The target is the BTB domain of putative BTB/POZ domain-containing protein R765 from Acanthamoeba polyphaga mimivirus: TNIQLVIKDDSNSITLNVNRDTLCSKIDYFNKMFNNFAESTKEIVSIYVLNAQIVRDLIDSKIYDREITAD

The starting binder is a nanobody: QVQLQESGGGLVQAGGSLRLSCAASGSFLGVYLMTWYRQAPGKQREWVATMLSRGGTRYASSVEGRFTLSRDNAKNTVYLQMNSLKPEDTAVYYCNLDDLLGSYWGQGTQVTVSS

The predicted pose of the binder on its target:
Amino acid sequence: TNIQLVIKDDSNSITLNVNRDTLCSKIDYFNKMFNNFAESTKEIVSIYVLNAQIVRDLIDSKIYDREITAD
Amino acid sequence: QVQLQESGGGLVQAGGSLRLSCAASGSFLGVYLMTWYRQAPGKQREWVATMLSRGGTRYASSVEGRFTLSRDNAKNTVYLQMNSLKPEDTAVYYCNLDDLLGSYWGQGTQVTVSS
């Protein structure tokens, strides 16, 4: 199931379409968050971070297990 | 790397209170879960309570209404206030942090509740 993951910091908001099961399998935070909190039923999930771009790049790296390129 | 240090355990009589602390050091990306587990001798580790870095808390039914999570963001510390303690609360209490990079554990702190 795909969801919209909204990554917010003080200045920016970045939205990713990601597979929920992939997030859970690759990132322990999402595995525990989705299994223990009401956010597990939502199509749009927000997280608040210190730097939205860095976190977006990290999540993409974890999901694809490789460097992210613009090409 | 995140490092966790628990403190605040000890011996207390039934009906008493203790406050456990879990202090986190190292780099964070601002998103994490902090979870308390406990393990009594001869038993499997049991989930106690979880706090999101922003947002809600959840408690195991056996402790809800008696235990309360709170947080001091300036100190990167989560507290577990344990009231109305019972002998069955006796266990080693472990602090766990999950962020986007990994899962980290403290060494545990002993809580003993005498009848």

The site is largely helical. It offers the target's hydrophobic Y29, F30, M33, V55, L58 and I59, alongside charged D28 and K32 and polar N36. Strand residues I47 and Y48 and loop residues F37, V49 and L50 extend the surface. Both chains are numbered sequentially, without an antibody numbering scheme.

Every structure and every effect on binding described here is computed, not measured. Each round makes one swap in the working design, the best nanobody so far.

## Round 1: position 32

What happens with Y to F at position 32, in CDR1? The swap is predicted to be neutral and is not kept. Either ring only grazes the target's Y29, so the hydroxyl seems to contribute little.

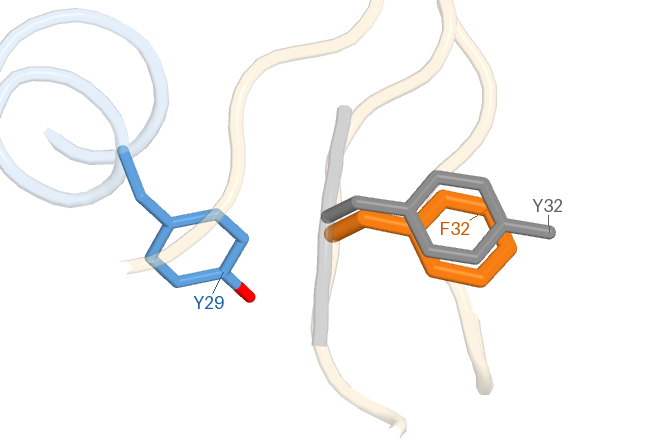
Y to F at position 32 near the target's Y29, with the old side chain gray, the new one orange and target residues blue. Throughout, dashed lines are the polar contacts of just the one model drawn; the text goes by what most predictions agree on, which may be fewer bonds.

## Round 2: position 33

How about L to G at position 33, next along CDR1? Predicted affinity is lower, and leucine stays. It rests against the target's Y29 and K32, whereas the glycine variant cannot be placed reliably. Removing the side chain probably leaves a gap and loosens the loop.

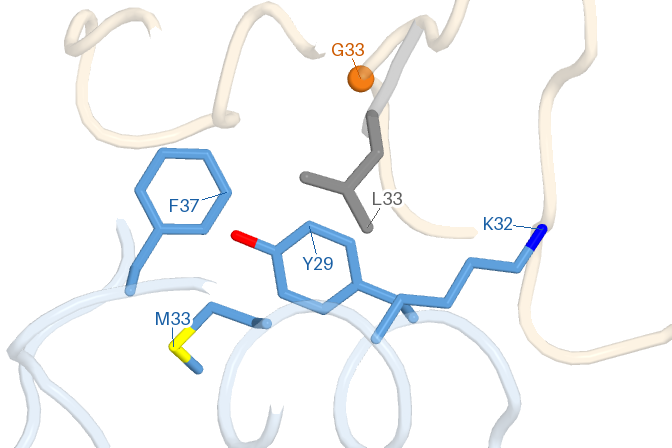
L to G at position 33, laid onto the earlier design's pose, with the target's Y29, K32, M33 and F37.

## Round 3: position 50

What does T to I at position 50, in CDR2, do? Predicted affinity increases, and this becomes the working design. Threonine touches the target's F37; isoleucine reaches N36 as well, and the binder's framework Y37 gains a hydrogen bond to the target's K32. A larger, nonpolar side chain plausibly fits better beside the aromatic ring.

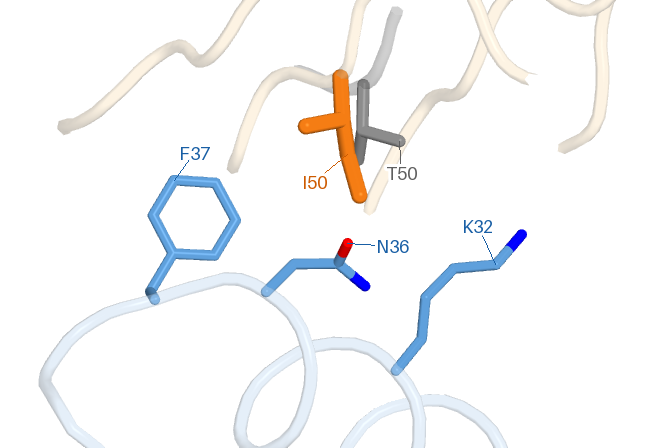
T to I at position 50, with the target's K32, N36 and F37.

## Round 4: position 100

How does L to D at position 100, in CDR3, fare? It brings a large predicted loss and is dropped. Leucine nestles among the target's Y29, F30, V55, L58 and I59, while aspartate leaves the binding geometry uncertain. Burying a charge in that oily pocket is likely to be costly.

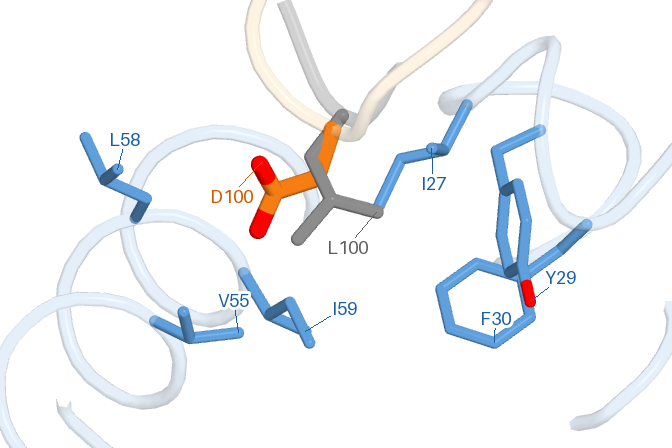
L to D at position 100, with the target's I27, Y29, F30, V55, L58 and I59.

## Round 5: position 33

And L to I at position 33? Predicted affinity is essentially unchanged, so leucine remains. Isoleucine keeps contact with the target's Y29 and K32 and adds M33, while the binder's L52 loses touch with Y29. Together with glycine, this suggests that hydrophobic bulk matters more than exact branching.

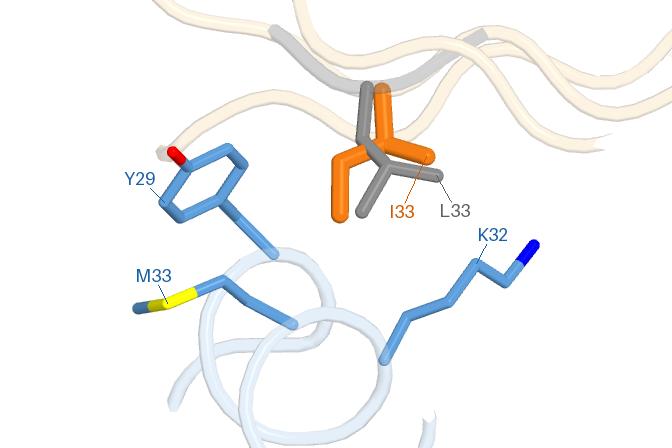
L to I at position 33, with the target's Y29, K32 and M33.

## Round 6: position 100

What follows from L to Y at position 100? The variant is inferior by the score and is set aside. Leucine's snug hydrophobic contacts give way to a complex with no dependable arrangement. The pocket may dislike tyrosine's size or, in line with aspartate, its polar tip.

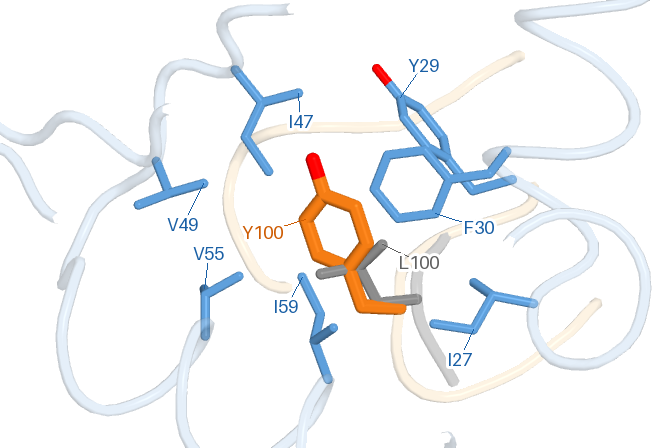
L to Y at position 100, with target residues including Y29, F30, V55 and I59.

## Round 7: position 99

What comes of D to R at position 99, in CDR3? The swap is predicted to be deleterious and is discarded. Aspartate only brushes the target's I27 and Y29, yet the arginine variant has no reliable placement. Such light contacts do not explain the result, though added bulk and reversed charge might disturb the loop.

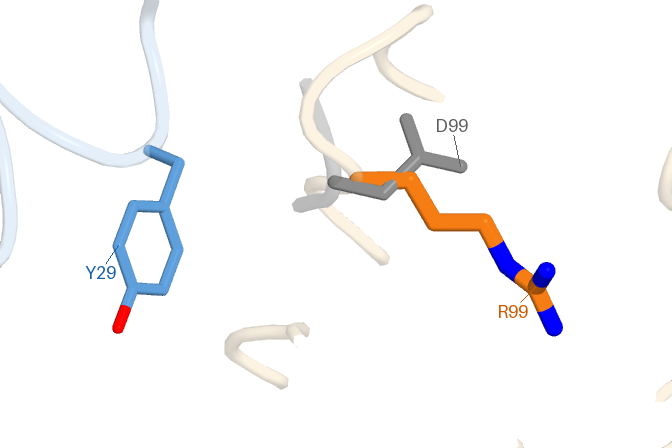
D to R at position 99, with the target's Y29.

## Round 8: position 54

Does R to S at position 54, in CDR2, make a difference? Predicted affinity holds about level, and arginine stays. It lies against the target's Y48, while serine makes no lasting contact. That interaction therefore looks dispensable.

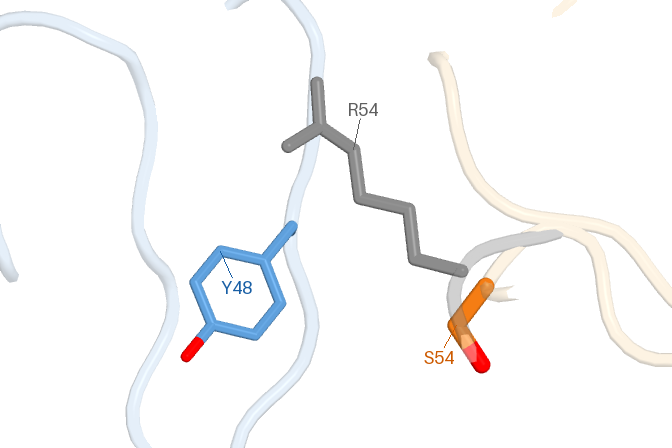
R to S at position 54, with the target's Y48.

## Round 9: position 98

What about D to E at position 98, in CDR3? This is a predicted gain, and it joins the working design. Aspartate touches the target's D28 and forms a salt bridge with K32. Glutamate gives up the bridge and lies against D28 and Y29, still close to D28's like charge.

Elsewhere, the binder's R58 gains a hydrogen bond to the target's N36, but the binder's Y37, L52 and L100 lose their respective contacts with K32, Y29 and V55. The extra reach may help, though this mixed exchange points to no single cause.

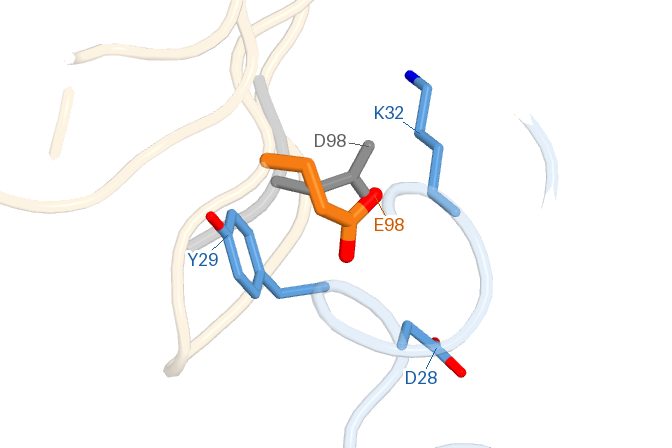
D to E at position 98, with the target's D28, Y29 and K32.

## Round 10: position 56

Where does G to A at position 56, in CDR2, lead? Predicted affinity decreases, so glycine is retained. Alanine turns a glancing contact with the target's F37 into a firm one, and the binder's E98 bridges to K32, but the binder's I50 loses its contact with that lysine. Even a methyl group may shift the loop or strain a backbone shape that suits glycine.

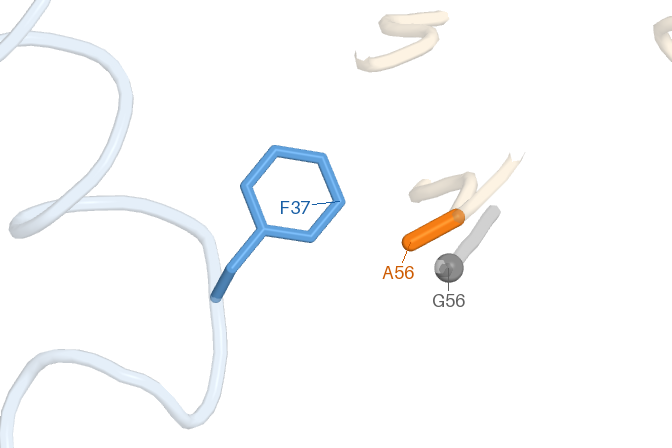
G to A at position 56, with the target's F37.

## Round 11: position 29

How does the nanobody take L to V at position 29, in CDR1? Predicted affinity is lower, and the swap is left behind. The backbone hydrogen bond to the target's L50 survives, and the binder's Y37 and E98 even gain polar contacts with K32. These contacts do not account for the loss; valine may be too short, or too stiffly branched near the backbone.

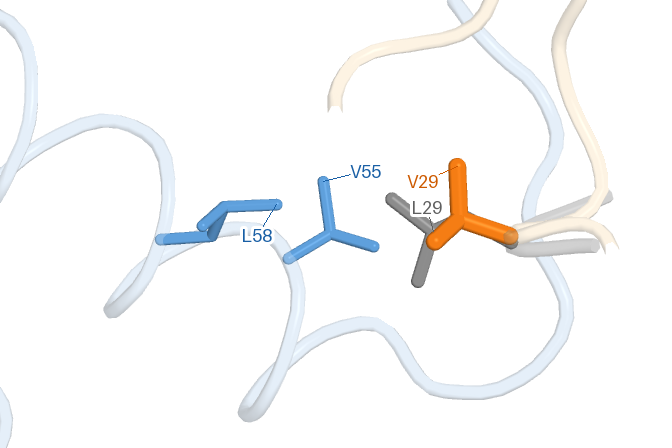
L to V at position 29, with the target's V55 and L58.

## Round 12: position 56

What is the effect of G to M at position 56? It is a predicted loss, and glycine stays. Methionine presses against the target's F37 where glycine hardly reaches, while the binder's L52 gains contact with Y29 and E98 bridges to K32. However, the binder's T35 and I50 lose their hold on K32, and E98 leaves the target's D28. As with alanine, a side chain here seems to unsettle the surrounding fit.

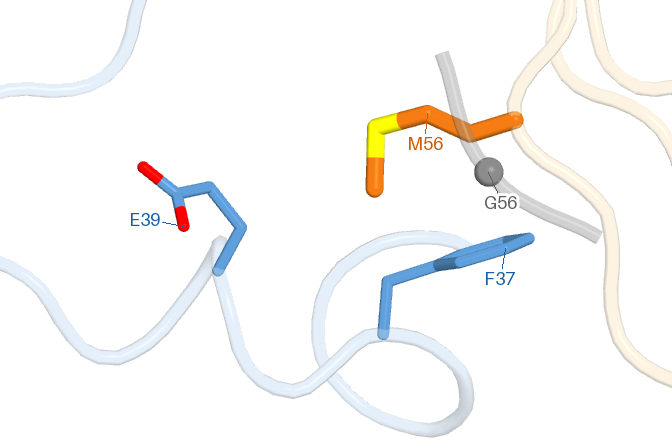
G to M at position 56, with the target's F37 and E39.

## Round 13: position 52

What should we expect from L to Q at position 52, in CDR2? The swap is predicted to be beneficial and enters the working design. Both side chains lie against the target's F37. The binder's Y37 recovers its hydrogen bond to K32, while the binder's R58 loses contact with F37. Glutamine may preserve the packing while tolerating water better than leucine.

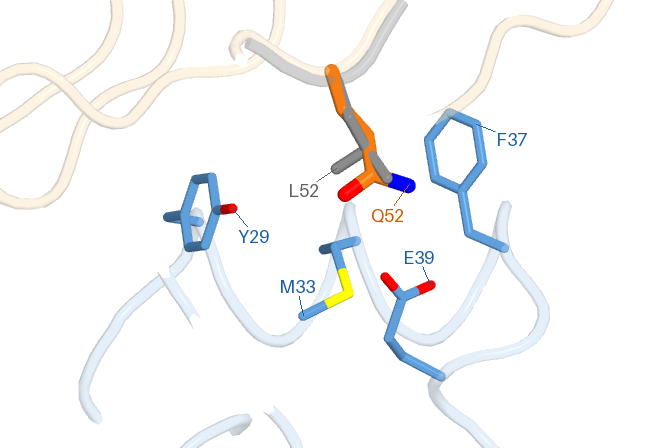
L to Q at position 52, with the target's Y29, M33, F37 and E39.

## Round 14: position 32

What does Y to H at position 32 change? By the score, the two designs are about equal, and tyrosine remains. Histidine skims the target's Y29 just as tyrosine and phenylalanine do, so the choice among these rings appears unimportant.

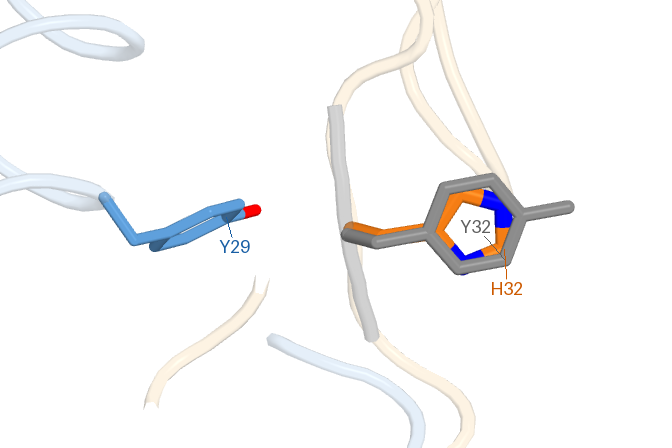
Y to H at position 32, with the target's Y29.

## Round 15: position 98

Now, what of E to D at position 98? Predicted affinity decreases, and glutamate is kept. Aspartate restores the salt bridge to the target's K32 and escapes D28's like charge, but surrenders the packing against D28 and Y29. Glutamate is thus favored in both directions, perhaps because its reach is worth more than the bridge.

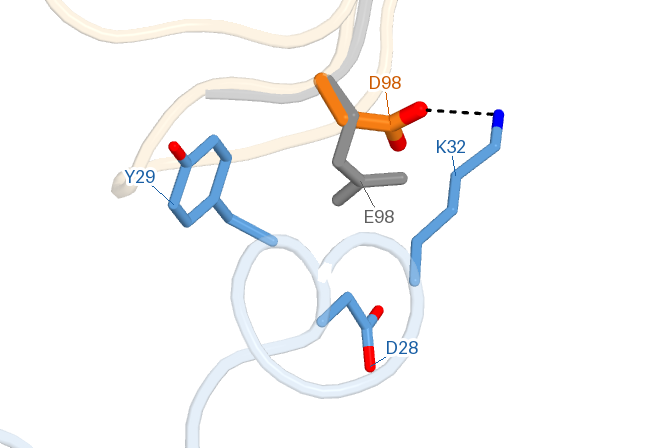
E to D at position 98, with the target's D28, Y29 and K32.

## Round 16: position 101

How does L to F at position 101, in CDR3, turn out? The variant is inferior by the score and goes no further. Both residues meet the target's L58, but with phenylalanine the binder's L100 loses contact with F30. The ring may nudge its neighbor within the pocket.

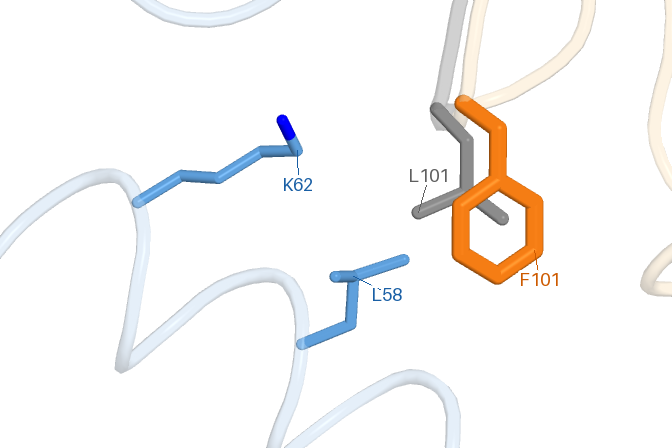
L to F at position 101, with the target's L58 and K62.

## Round 17: position 29

And what about L to F at position 29? The swap is predicted to be neutral, so leucine stays. Phenylalanine keeps the backbone hydrogen bond to the target's L50 and adds contacts with I54, V55 and L58, while the binder's L100 loses contact with F30. These changes may cancel out.

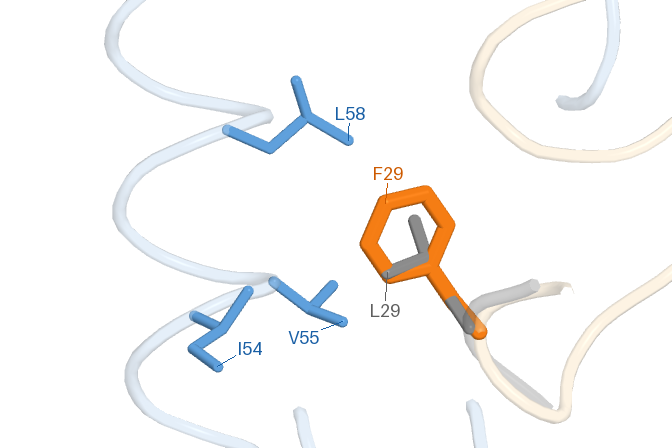
L to F at position 29, with the target's I54, V55 and L58.

## Round 18: position 96

What results from N to Y at position 96, in CDR3? Predicted affinity is lower, and asparagine is retained. It hydrogen-bonds to the target's K32, which tyrosine scarcely reaches. The binder's E98 also trades the target's D28 and Y29 for a salt bridge with K32. A compact hydrogen-bond acceptor seems to suit this spot better than a bulky ring.

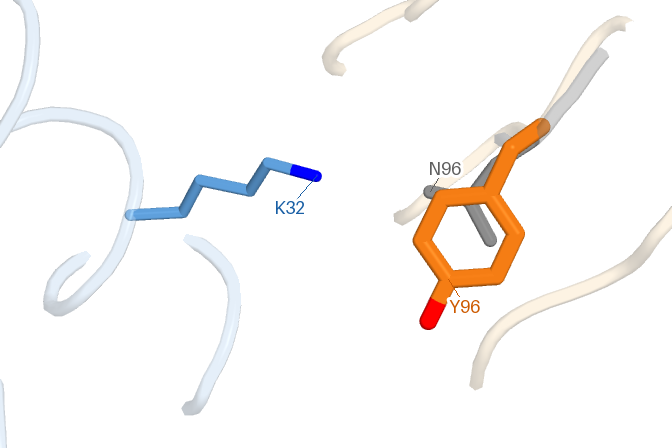
N to Y at position 96, with the target's K32.

## Round 19: position 58

How does R to W at position 58, in CDR2, play out? Predicted affinity drops sharply, and arginine stays. It hydrogen-bonds to the target's N36, whereas the tryptophan variant yields no trustworthy arrangement. The rigid ring probably cannot reproduce arginine's flexible, polar reach.

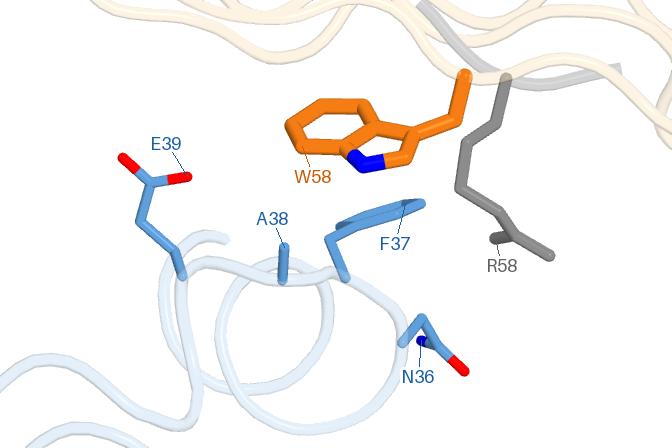
R to W at position 58, with the target's N36, F37, A38 and E39.

## What this target wants

The best design carries T to I at position 50, L to Q at position 52 and D to E at position 98. Its predicted affinity is far higher than the starting design's, with moderate confidence in the modelled interface.

Its sequence is: QVQLQESGGGLVQAGGSLRLSCAASGSFLGVYLMTWYRQAPGKQREWVAIMQSRGGTRYASSVEGRFTLSRDNAKNTVYLQMNSLKPEDTAVYYCNLEDLLGSYWGQGTQVTVSS

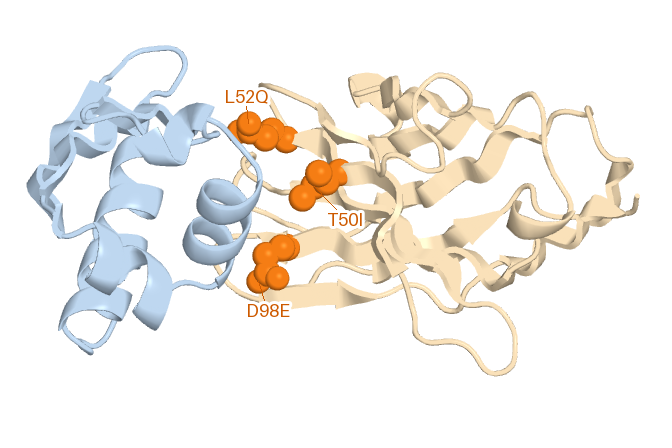
The whole final complex, with the target pale blue, the binder pale orange and the side chains that differ from the start as orange spheres.

The predictions favor medium-sized aliphatic side chains on the hydrophobic surface: binder L100 in the pocket lined by the target's Y29, F30, V55, L58 and I59, binder L101 beside it, and leucine or isoleucine at binder position 33. The binder's V31, never varied, also covers the target's Y29, I47 and V49. Binder position 29 pairs its backbone with the target's L50 and accepts leucine or phenylalanine.

Around the target's N36 and F37, they favor the binder's nonpolar I50, polar Q52, flexible R58 and G56, which has no side chain. The target's K32 takes hydrogen bonds from the binder's T35, Y37 and N96, while binder position 98 does better with glutamate against the target's D28 and Y29 than with aspartate bridging to K32. Binder positions 32 and 54 tolerate the swaps tried.

In the binder, the predictions argue against aspartate or tyrosine at 100, glycine at 33, valine at 29, arginine at 99, added bulk at 56, and large aromatic rings at 58, 96 or 101.